Side-chain replacements in a minibinder against a Pezizomycotina RBP protein

The starting design was a 92-residue minibinder that lay mainly against the loops of its target, the RBP protein from Pezizomycotina. None of the binders described here was made or tested, and all structures and binding effects were computed.

Target sequence: MSTYQTEEIMAEGGVRWILSHEEREHLGELLDVDASTFDNLKGNIMNRSRMACKKCGKLSGLDDIVHGAVELGVHTKGLMIHTLVHGPAGGSPAHAVDCSRCSEQFEGVFLWFSPSNWTF

Starting binder sequence: SEEEEIVERVLKVLLKVPYLTSEELADYFKRLGISVERFARLFQKYKDKVLERYFKKSGLSIDVFIKGDYVYFVYGNGAVIAIPIEAVKKLN

A model of the two together, with the target as the first chain:
């Protein structure tokens, strides 16, 4: 039985996405680093619960966000690794996320929150 | 059209890349070979069509306008990116 993805509801409406082994491995592939790089990452607080892709059933993850950024070629891999490990430094624009498995756009908007703005 | 395609490409960057910085966006305009001023005009012409076609499920909104020496990119959630006009200037 494969490890499933989970989440933790935080104070003031943030959602901490607890990464599965599979999600960390996918991030490692996308960024050319070992999956253990993401074992204790801080950049996993989002504005919403994970949702299933309506086309293929994949649960939304940080791997989908990183896949889109890599595909568009705007961020360096180093910036993405740093942002994942340490968390974003400040507020982010709301953005759309496409499923990395099938390219279907997830419904709604995603915000990737800075961990410094949250009380645990 | 080429103009519509430019708007599509820039909106995909603006609306799908998390933590986009003003430096990264300015560099992207330089790679495209288009000034931010020209983009602001093209945006007004094609924004509704591109947003409806590619961003309907997300419901995202963005506005782009010139004020003083800057072009402002204002997201529906209130986030703002500002690029000096002189940072990305190209003869058209």
């Amino acid at each position: 039985m494969s490890t499933y993805q989970t989440e933790e509801i935080m104070a003031e409406g943030g959602v901490r996405w607890i990464l599965s082994h599979e999600e960390r491995e996918h991030l490692g592939e996308l960024l050319d680093v070992d999956a253990s790089t993401f074992d204790n990452l801080k950049g996993n607080i989002m504005n919403r619960s994970r949702m299933a892709c309506k086309k293929c059933g994949k649960l939304s993850g940080l791997d989908d966000i990183v896949h889109g950024a890599v595909e568009l070629g705007v961020h360096t891999k180093g910036l993405m690794i740093h942002t994942l490990v340490h968390g974003p430094a400040g507020g982010s624009p709301a953005h759309a996320v496409d499923c990395s498995r099938c390219s279907e756009q997830f419904e709604g908007v995603f915000l990737w929150f800075s961990p410094s703005n949250w009380t645990f | 059209s080429e103009e519509e395609e430019i708007v599509e490409r820039v909106l995909k960057v603006l609306l799908k890349v998390p933590y986009l910085t003003s430096e990264e966006l300015a560099d992207y305009f330089k790679r495209l070979g288009i000034s931010v001023e020209r983009f602001a005009r093209l945006f007004q012409k094609y924004k509704d069509k591109v947003l409806e076609r590619y961003f309907k499920k997300s419901g995202l909104s963005i506005d782009v306008f010139i004020k003083g020496d800057y072009v402002y990119f204002v997201y529906g959630n209130g986030a703002v990116i500002a690029i000096p006009i002189e940072a990305v200037k190209k003869l058209n």

The binder loop following the first helix formed the centre of the interface. Its Pro18 sat among target Ile65, His95 and Trp112, flanked by Val17 and Tyr19. Binder Lys16 formed a salt bridge with target Asp98, while binder Tyr75, Asn77 and Ala79 gathered around target Pro93. Each candidate was built from the best design so far, the incumbent, and compared with it.

The first candidate changed binder Leu20, a loop residue that only grazed target Val74 and His75, to Met. Assessed against the target, it showed a large predicted loss in affinity. No reliable bound structure emerged. Such slight contacts did not explain the loss, although branched Leu may have helped to shape the loop.

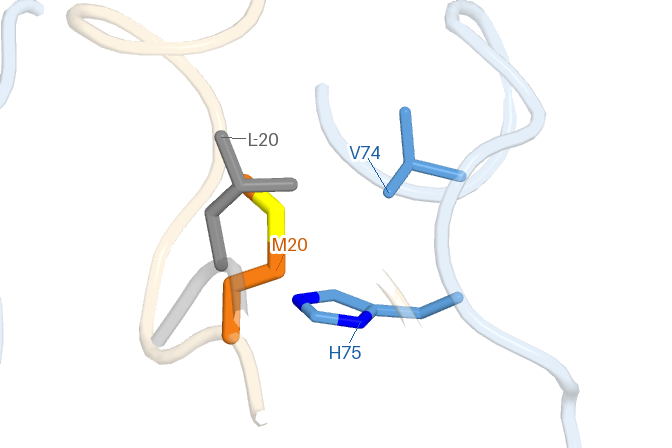
Leu20 to Met beside target Val74 and His75, with the old side chain in gray, the new one in orange and target residues in blue. These views use one predicted model apiece and draw its polar contacts as dashes; the description keeps to bonds found in a majority of the models.

Glu24 to Gln, in the second helix, was paired with Phe55 to Leu, in the third. Glu24 had touched target Val74 and hydrogen-bonded to His75, and Phe55 had rested on target Ala96. The variant was predicted to bind far less strongly than the incumbent. Its placement was uncertain, and either the lost charge or the lost ring could have been responsible.

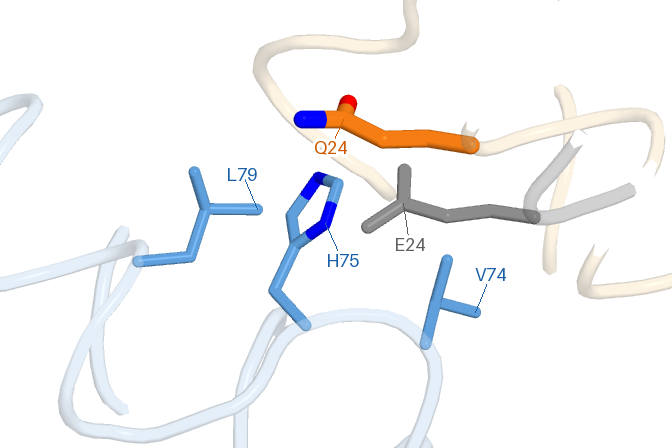
Glu24 to Gln near target Val74, His75 and Leu79.

The next candidate combined Tyr19 to Met, Glu24 to Asp, Tyr28 to Arg and Asn77 to Lys. Tyr19 had lain against target Pro88, Gly90 to Ser92 and Trp112, Glu24 and Tyr28 had bordered Val74, and Asn77 had hydrogen-bonded to the Ser92 backbone. Together these likely disfavored complex formation, by a wide predicted margin. No dependable arrangement was found, perhaps because several hydrogen bonds were disturbed at once.

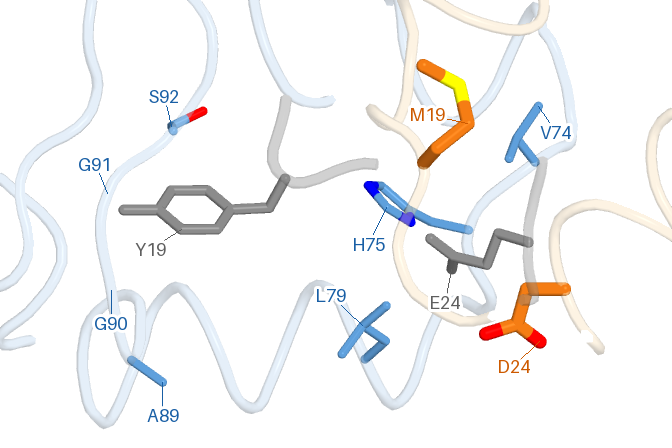
Tyr19 to Met and Glu24 to Asp, overlaid on the earlier pose, with target Val74, His75 and Ala89 to Ser92.

Leu60 to Asn altered a binder loop residue that lay across target Ala94, His95, Ala96 and Val109. The modelled hold on the target became much looser, with no settled binding position. Short, polar Asn was probably a poor cover for this surface.

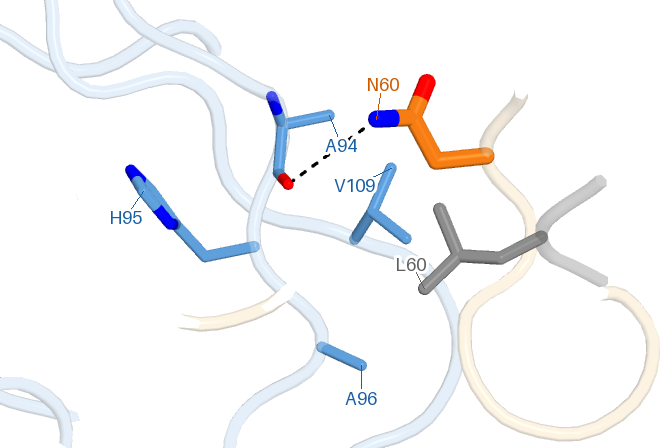
Leu60 to Asn with target Ala94, His95, Ala96 and Val109.

Leu15 to Thr, Pro18 to Phe, Leu20 to Tyr and Glu24 to Met came together. Leu15 had shared a backbone hydrogen bond with target Ala96, Pro18 had occupied the Ile65 pocket, and the others had adjoined Val74 and His75. The main finding was a greatly weakened predicted interaction. The complex could not be placed reliably, and the added rings may have crowded the central loop.

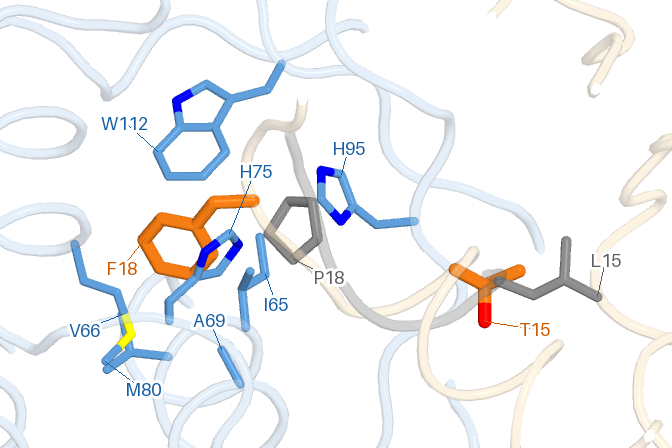
Pro18 to Phe and Leu15 to Thr with target Ile65, Ala69, His95 and Trp112.

Tyr19 to Glu and Glu24 to Gln replaced the ring lying on target Pro88 and Trp112 and the carboxylate beside His75. Evaluated against the target, the pair gave a large computed loss in affinity. No trustworthy structure resulted. A charge on that nonpolar patch was a plausible cause, though Gln24 could also have contributed.

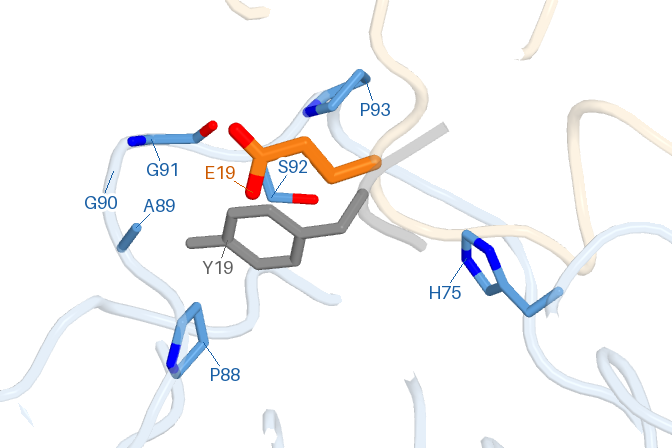
Tyr19 to Glu, overlaid on the earlier pose, with target His75 and Pro88 to Pro93.

Another candidate joined Leu15 to Phe, Thr21 to Ser, Glu24 to His and Leu60 to Gln. Leu15 had bonded to the target Ala96 backbone, Thr21 had lacked a steady partner, Glu24 had engaged Val74 and His75, and Leu60 had covered Ala94 to Ala96 and Val109. This variant was predicted to bind more strongly than the incumbent and took its place. Phe15 kept the backbone bond, Ser21 remained free, His24 lay against target His75 and Leu79, and Gln60 retained Val109. Binder Pro18 also reached target Ala69, and Tyr19 exchanged some contacts. The His24 ring may have suited its new neighbours, but no replacement could be credited alone.

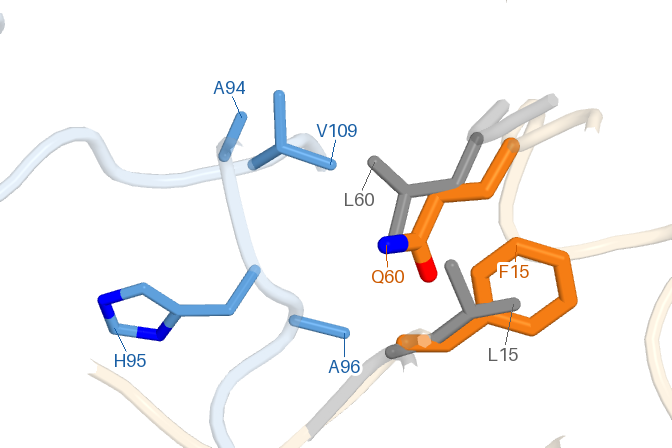
Leu60 to Gln and Leu15 to Phe with target Ala94, His95, Ala96 and Val109.

Val17 to Leu, Leu20 to Ile, Gln60 to Ser and Tyr75 to Arg followed. Val17 had contacted target Leu72, Val74 and His75, Leu20 had skimmed the surface, Gln60 had met Val109, and binder Tyr75 had leaned on target Pro93. The set was predicted to disfavor complex formation heavily. Without a credible bound structure, the loss of aromatic packing on Pro93 was only one possible explanation.

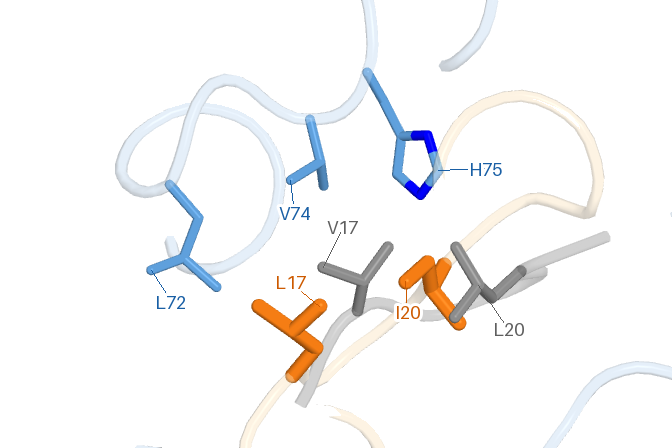
Val17 to Leu and Leu20 to Ile with target Leu72, Val74 and His75.

Val17 to Leu was then made alone, at the loop position facing target Leu72, Val74 and His75. The predicted hold became much tighter, and this candidate became the incumbent. Leu17 kept Val74 and His75 but left Leu72. Among other shifts, binder Pro18 traded its backbone hydrogen bond with target His75 for one with Ser92, Tyr19 reached target Leu79, and Leu20 settled on target Pro93. The longer side chain seemed to have reseated the loop, a benefit that its companions in the preceding candidate had masked.

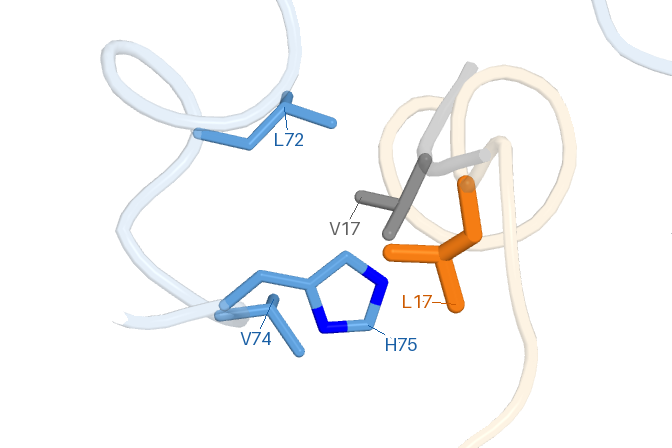
Val17 to Leu with target Leu72, Val74 and His75.

Gln60 to Glu put a charge on a residue that now hydrogen-bonded to the target Ala94 backbone and touched Val109. Its essential effect was to weaken the predicted interaction greatly. Glu60 still touched Val109 but bonded to the His95 backbone instead. A carboxylate cannot donate a hydrogen bond as an amide does, and it was probably costlier to remove from water.

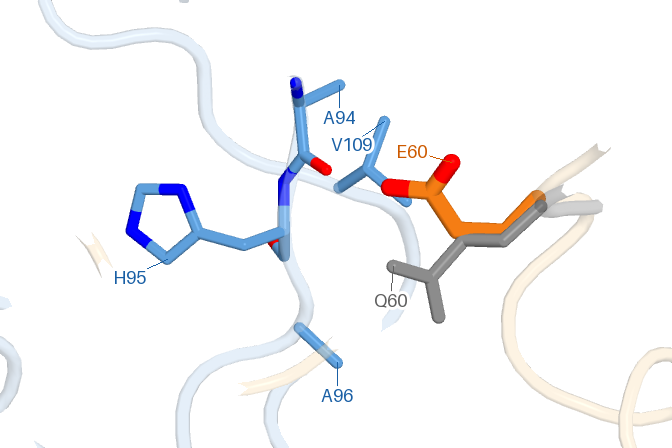
Gln60 to Glu with target Ala94, His95, Ala96 and Val109.

Leu25 to Val and Gly78 to Gln involved a helix residue that brushed target Val74 and a strand residue with no steady target contact. Against the target, the variant registered a large predicted loss in affinity. Its binding mode was unresolved, and the earlier contacts offered no explanation, so the binder's own fold may have suffered.

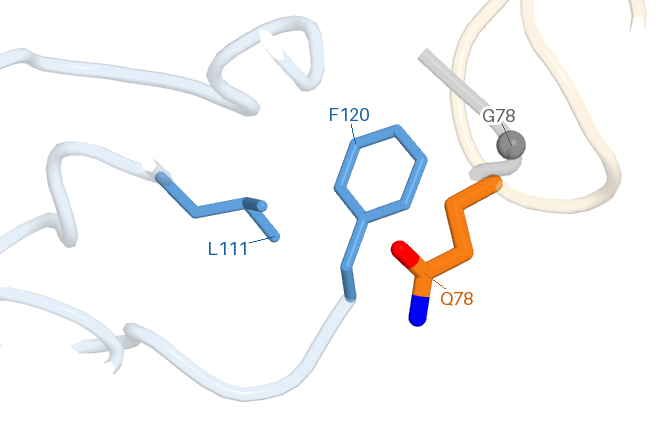
Gly78 to Gln, overlaid on the earlier pose, with target Leu111 and Phe120.

Tyr19 to Lys replaced a ring that now rested on target Leu79, Pro88 and Trp112. The variant was expected to bind far less strongly than the incumbent. It found no convincing position, which suggested that this largely nonpolar site tolerated charge poorly.

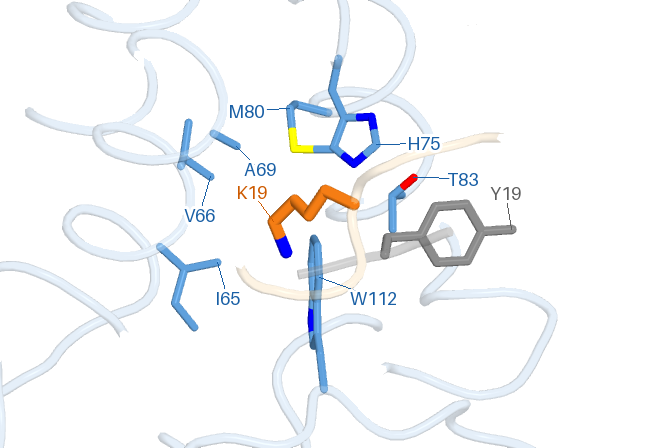
Tyr19 to Lys, overlaid on the earlier pose, with target Ile65, His75, Met80 and Trp112.

Tyr19 to Val changed the same residue, alongside Ser21 to Asn, where Ser had scarcely reached target Leu79. By prediction, the pair likely favored complex formation, and both replacements were carried forward. Val19 kept the backbone hydrogen bond to target His75 and fitted against His75, Pro88 and Trp112. Asn21 made fuller contact with target Leu79, and binder His24 gained a hydrogen bond to His75. A compact nonpolar residue thus appeared sufficient at position 19, although the two contributions were not separated.

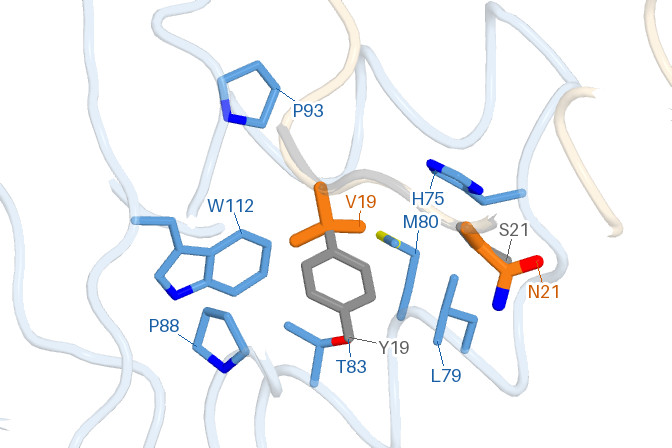
Tyr19 to Val and Ser21 to Asn with target His75, Leu79, Pro88 and Trp112.

Pro18 to Val was combined with Leu20 to Ala, Tyr75 to Phe and Asn77 to Met. Pro18 had nestled among target Ile65, Ala69, His95 and Trp112, while the others had surrounded Pro93, with Asn77 bonding to the Ser92 and Ala94 backbones. The computed hold was much looser, and no firm pose remained. Losing the rigidity of proline or the hydrogen bonds of the amide could each have mattered.

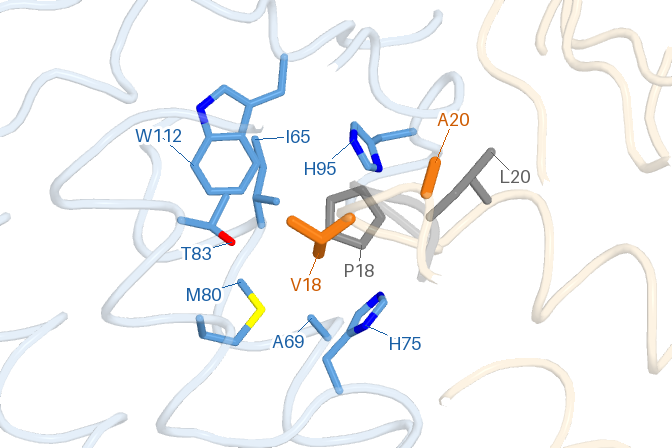
Pro18 to Val and Leu20 to Ala with target Ile65, Ala69, His95 and Trp112.

Asn21 to Pro and Lys57 to Glu altered one residue touching target Leu79 and another by then without a steady partner. The point of note was a weaker predicted interaction. Pro21 contacted target His75 and Leu79, but binder Val19 lost target Trp112, and His24 lost its hydrogen bond to His75. Proline may have constrained the loop unfavorably, though the charge reversal could not be excluded.

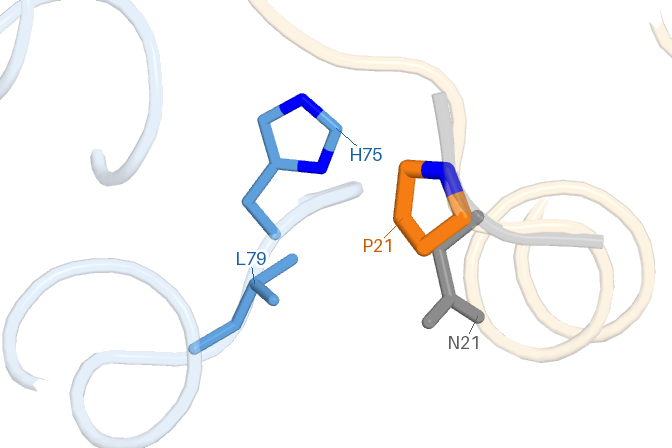
Asn21 to Pro with target His75 and Leu79.

Leu25 to Met and Ala79 to Val changed binder residues that respectively grazed target Val74 and rested on Pro93. Assessed against the target, they gave essentially no change in predicted affinity, and the incumbent stayed. Met25 remained marginal, while Val79 extended to target Gly91 and Ser92. Binder Val19 lost target Trp112, which may have offset the added packing.

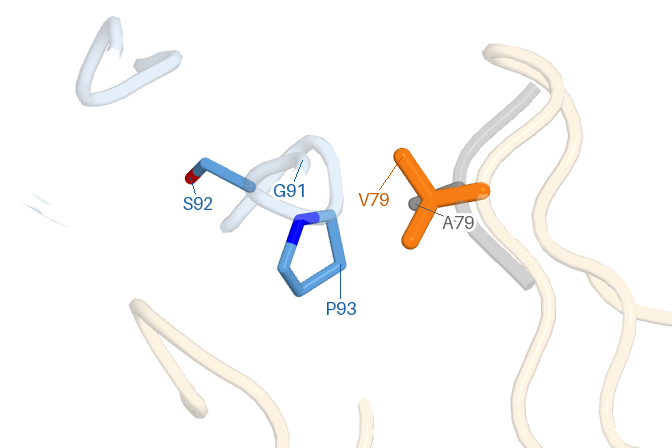
Ala79 to Val with target Gly91, Ser92 and Pro93.

Val19 to Asn and Tyr75 to Glu replaced one side chain lying on target His75, Pro88 and Trp112 and another lying on Pro93. Binding was predicted to be far weaker than for the incumbent. No clear complex formed in the model, consistent with either or both sites preferring less polar partners.

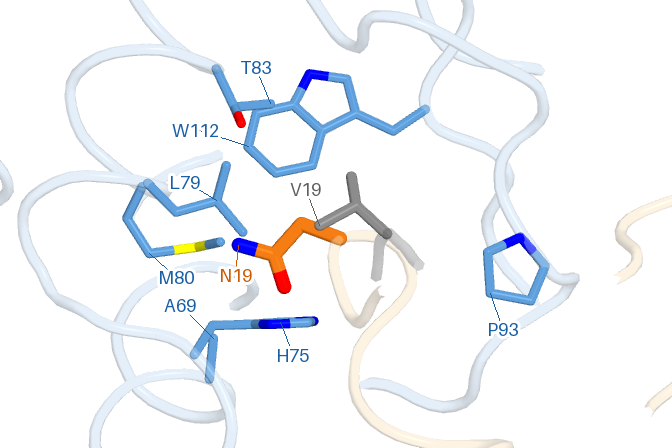
Val19 to Asn, overlaid on the earlier pose, with target His75, Leu79, Pro93 and Trp112.

Val13 to Ile enlarged a first-helix residue in contact with target Leu72. In the prediction it left complex formation about unaffected, and it was not retained. Ile13 touched the same Leu72, so the extra carbon apparently added little.

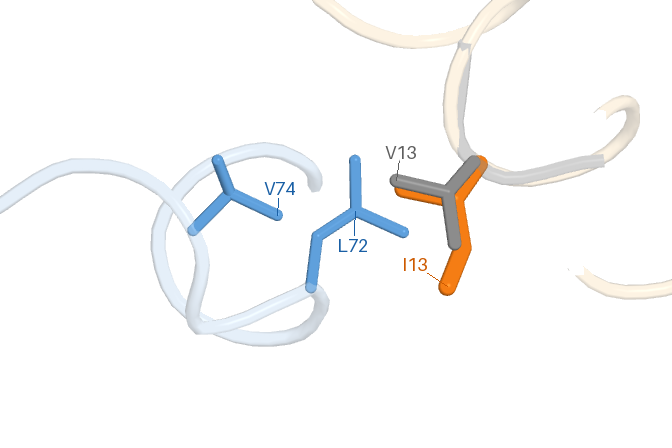
Val13 to Ile with target Leu72 and Val74.

Pro18 to Phe, Val19 to Ile, Tyr28 to Leu and Asn77 to Asp were made together. Pro18 and Val19 had shared target Trp112, Tyr28 had covered Val74, and Asn77 had bonded to the backbone on either side of Pro93. The modelled hold became much looser, with no well-defined placement. Phe may have overfilled the proline pocket, or Asp may have lacked a needed hydrogen-bond donor.

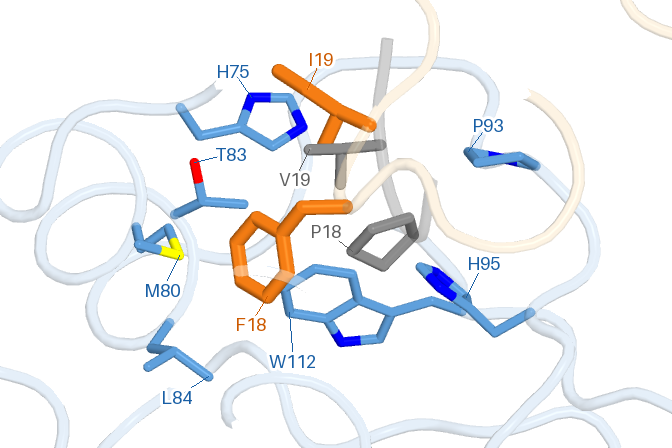
Pro18 to Phe and Val19 to Ile with target His75, Pro93, His95 and Trp112.

The best design overall was therefore the candidate that introduced Val19 and Asn21. It also carried Phe15, Leu17, His24 and Gln60, and was predicted to bind far better than the starting design, through a confidently modelled interface.

Final binder sequence: SEEEEIVERVLKVLFKLPVLNSEHLADYFKRLGISVERFARLFQKYKDKVLERYFKKSGQSIDVFIKGDYVYFVYGNGAVIAIPIEAVKKLN

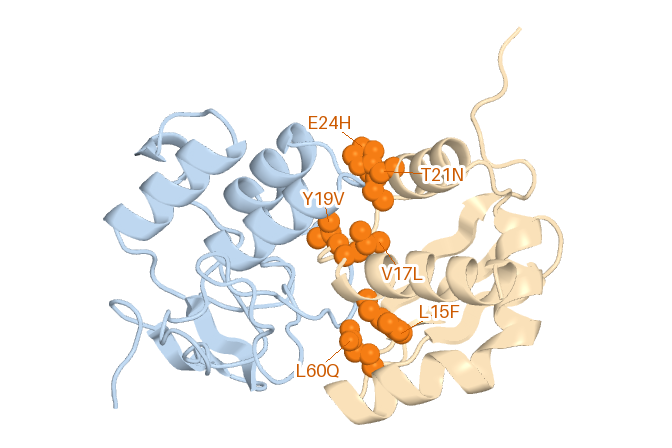
The final complex, with the target in pale blue, the binder in pale orange and side chains differing from the start as orange spheres.

For this target, the predictions favored a nonpolar binder loop, with Leu17 on target Val74, Pro18 among Ile65, Ala69, His95 and Trp112, Val19 on Pro88 and Trp112, and Leu20 on Pro93. Leu17 was the only gain isolated by a single replacement. Around the loop, the favored design placed Asn21 and His24 against target Leu79, Lys16 opposite Asp98, a long neutral side chain at position 60 against Val109, and Tyr75 and Asn77 around Pro93, although most of these roles rested on modelled contacts or combined replacements. The predictions argued directly against Lys at 19, Met at 20, and Asn or Glu at 60. Less directly, they discouraged replacing Pro18 or Asn77 and putting a charge at binder position 75.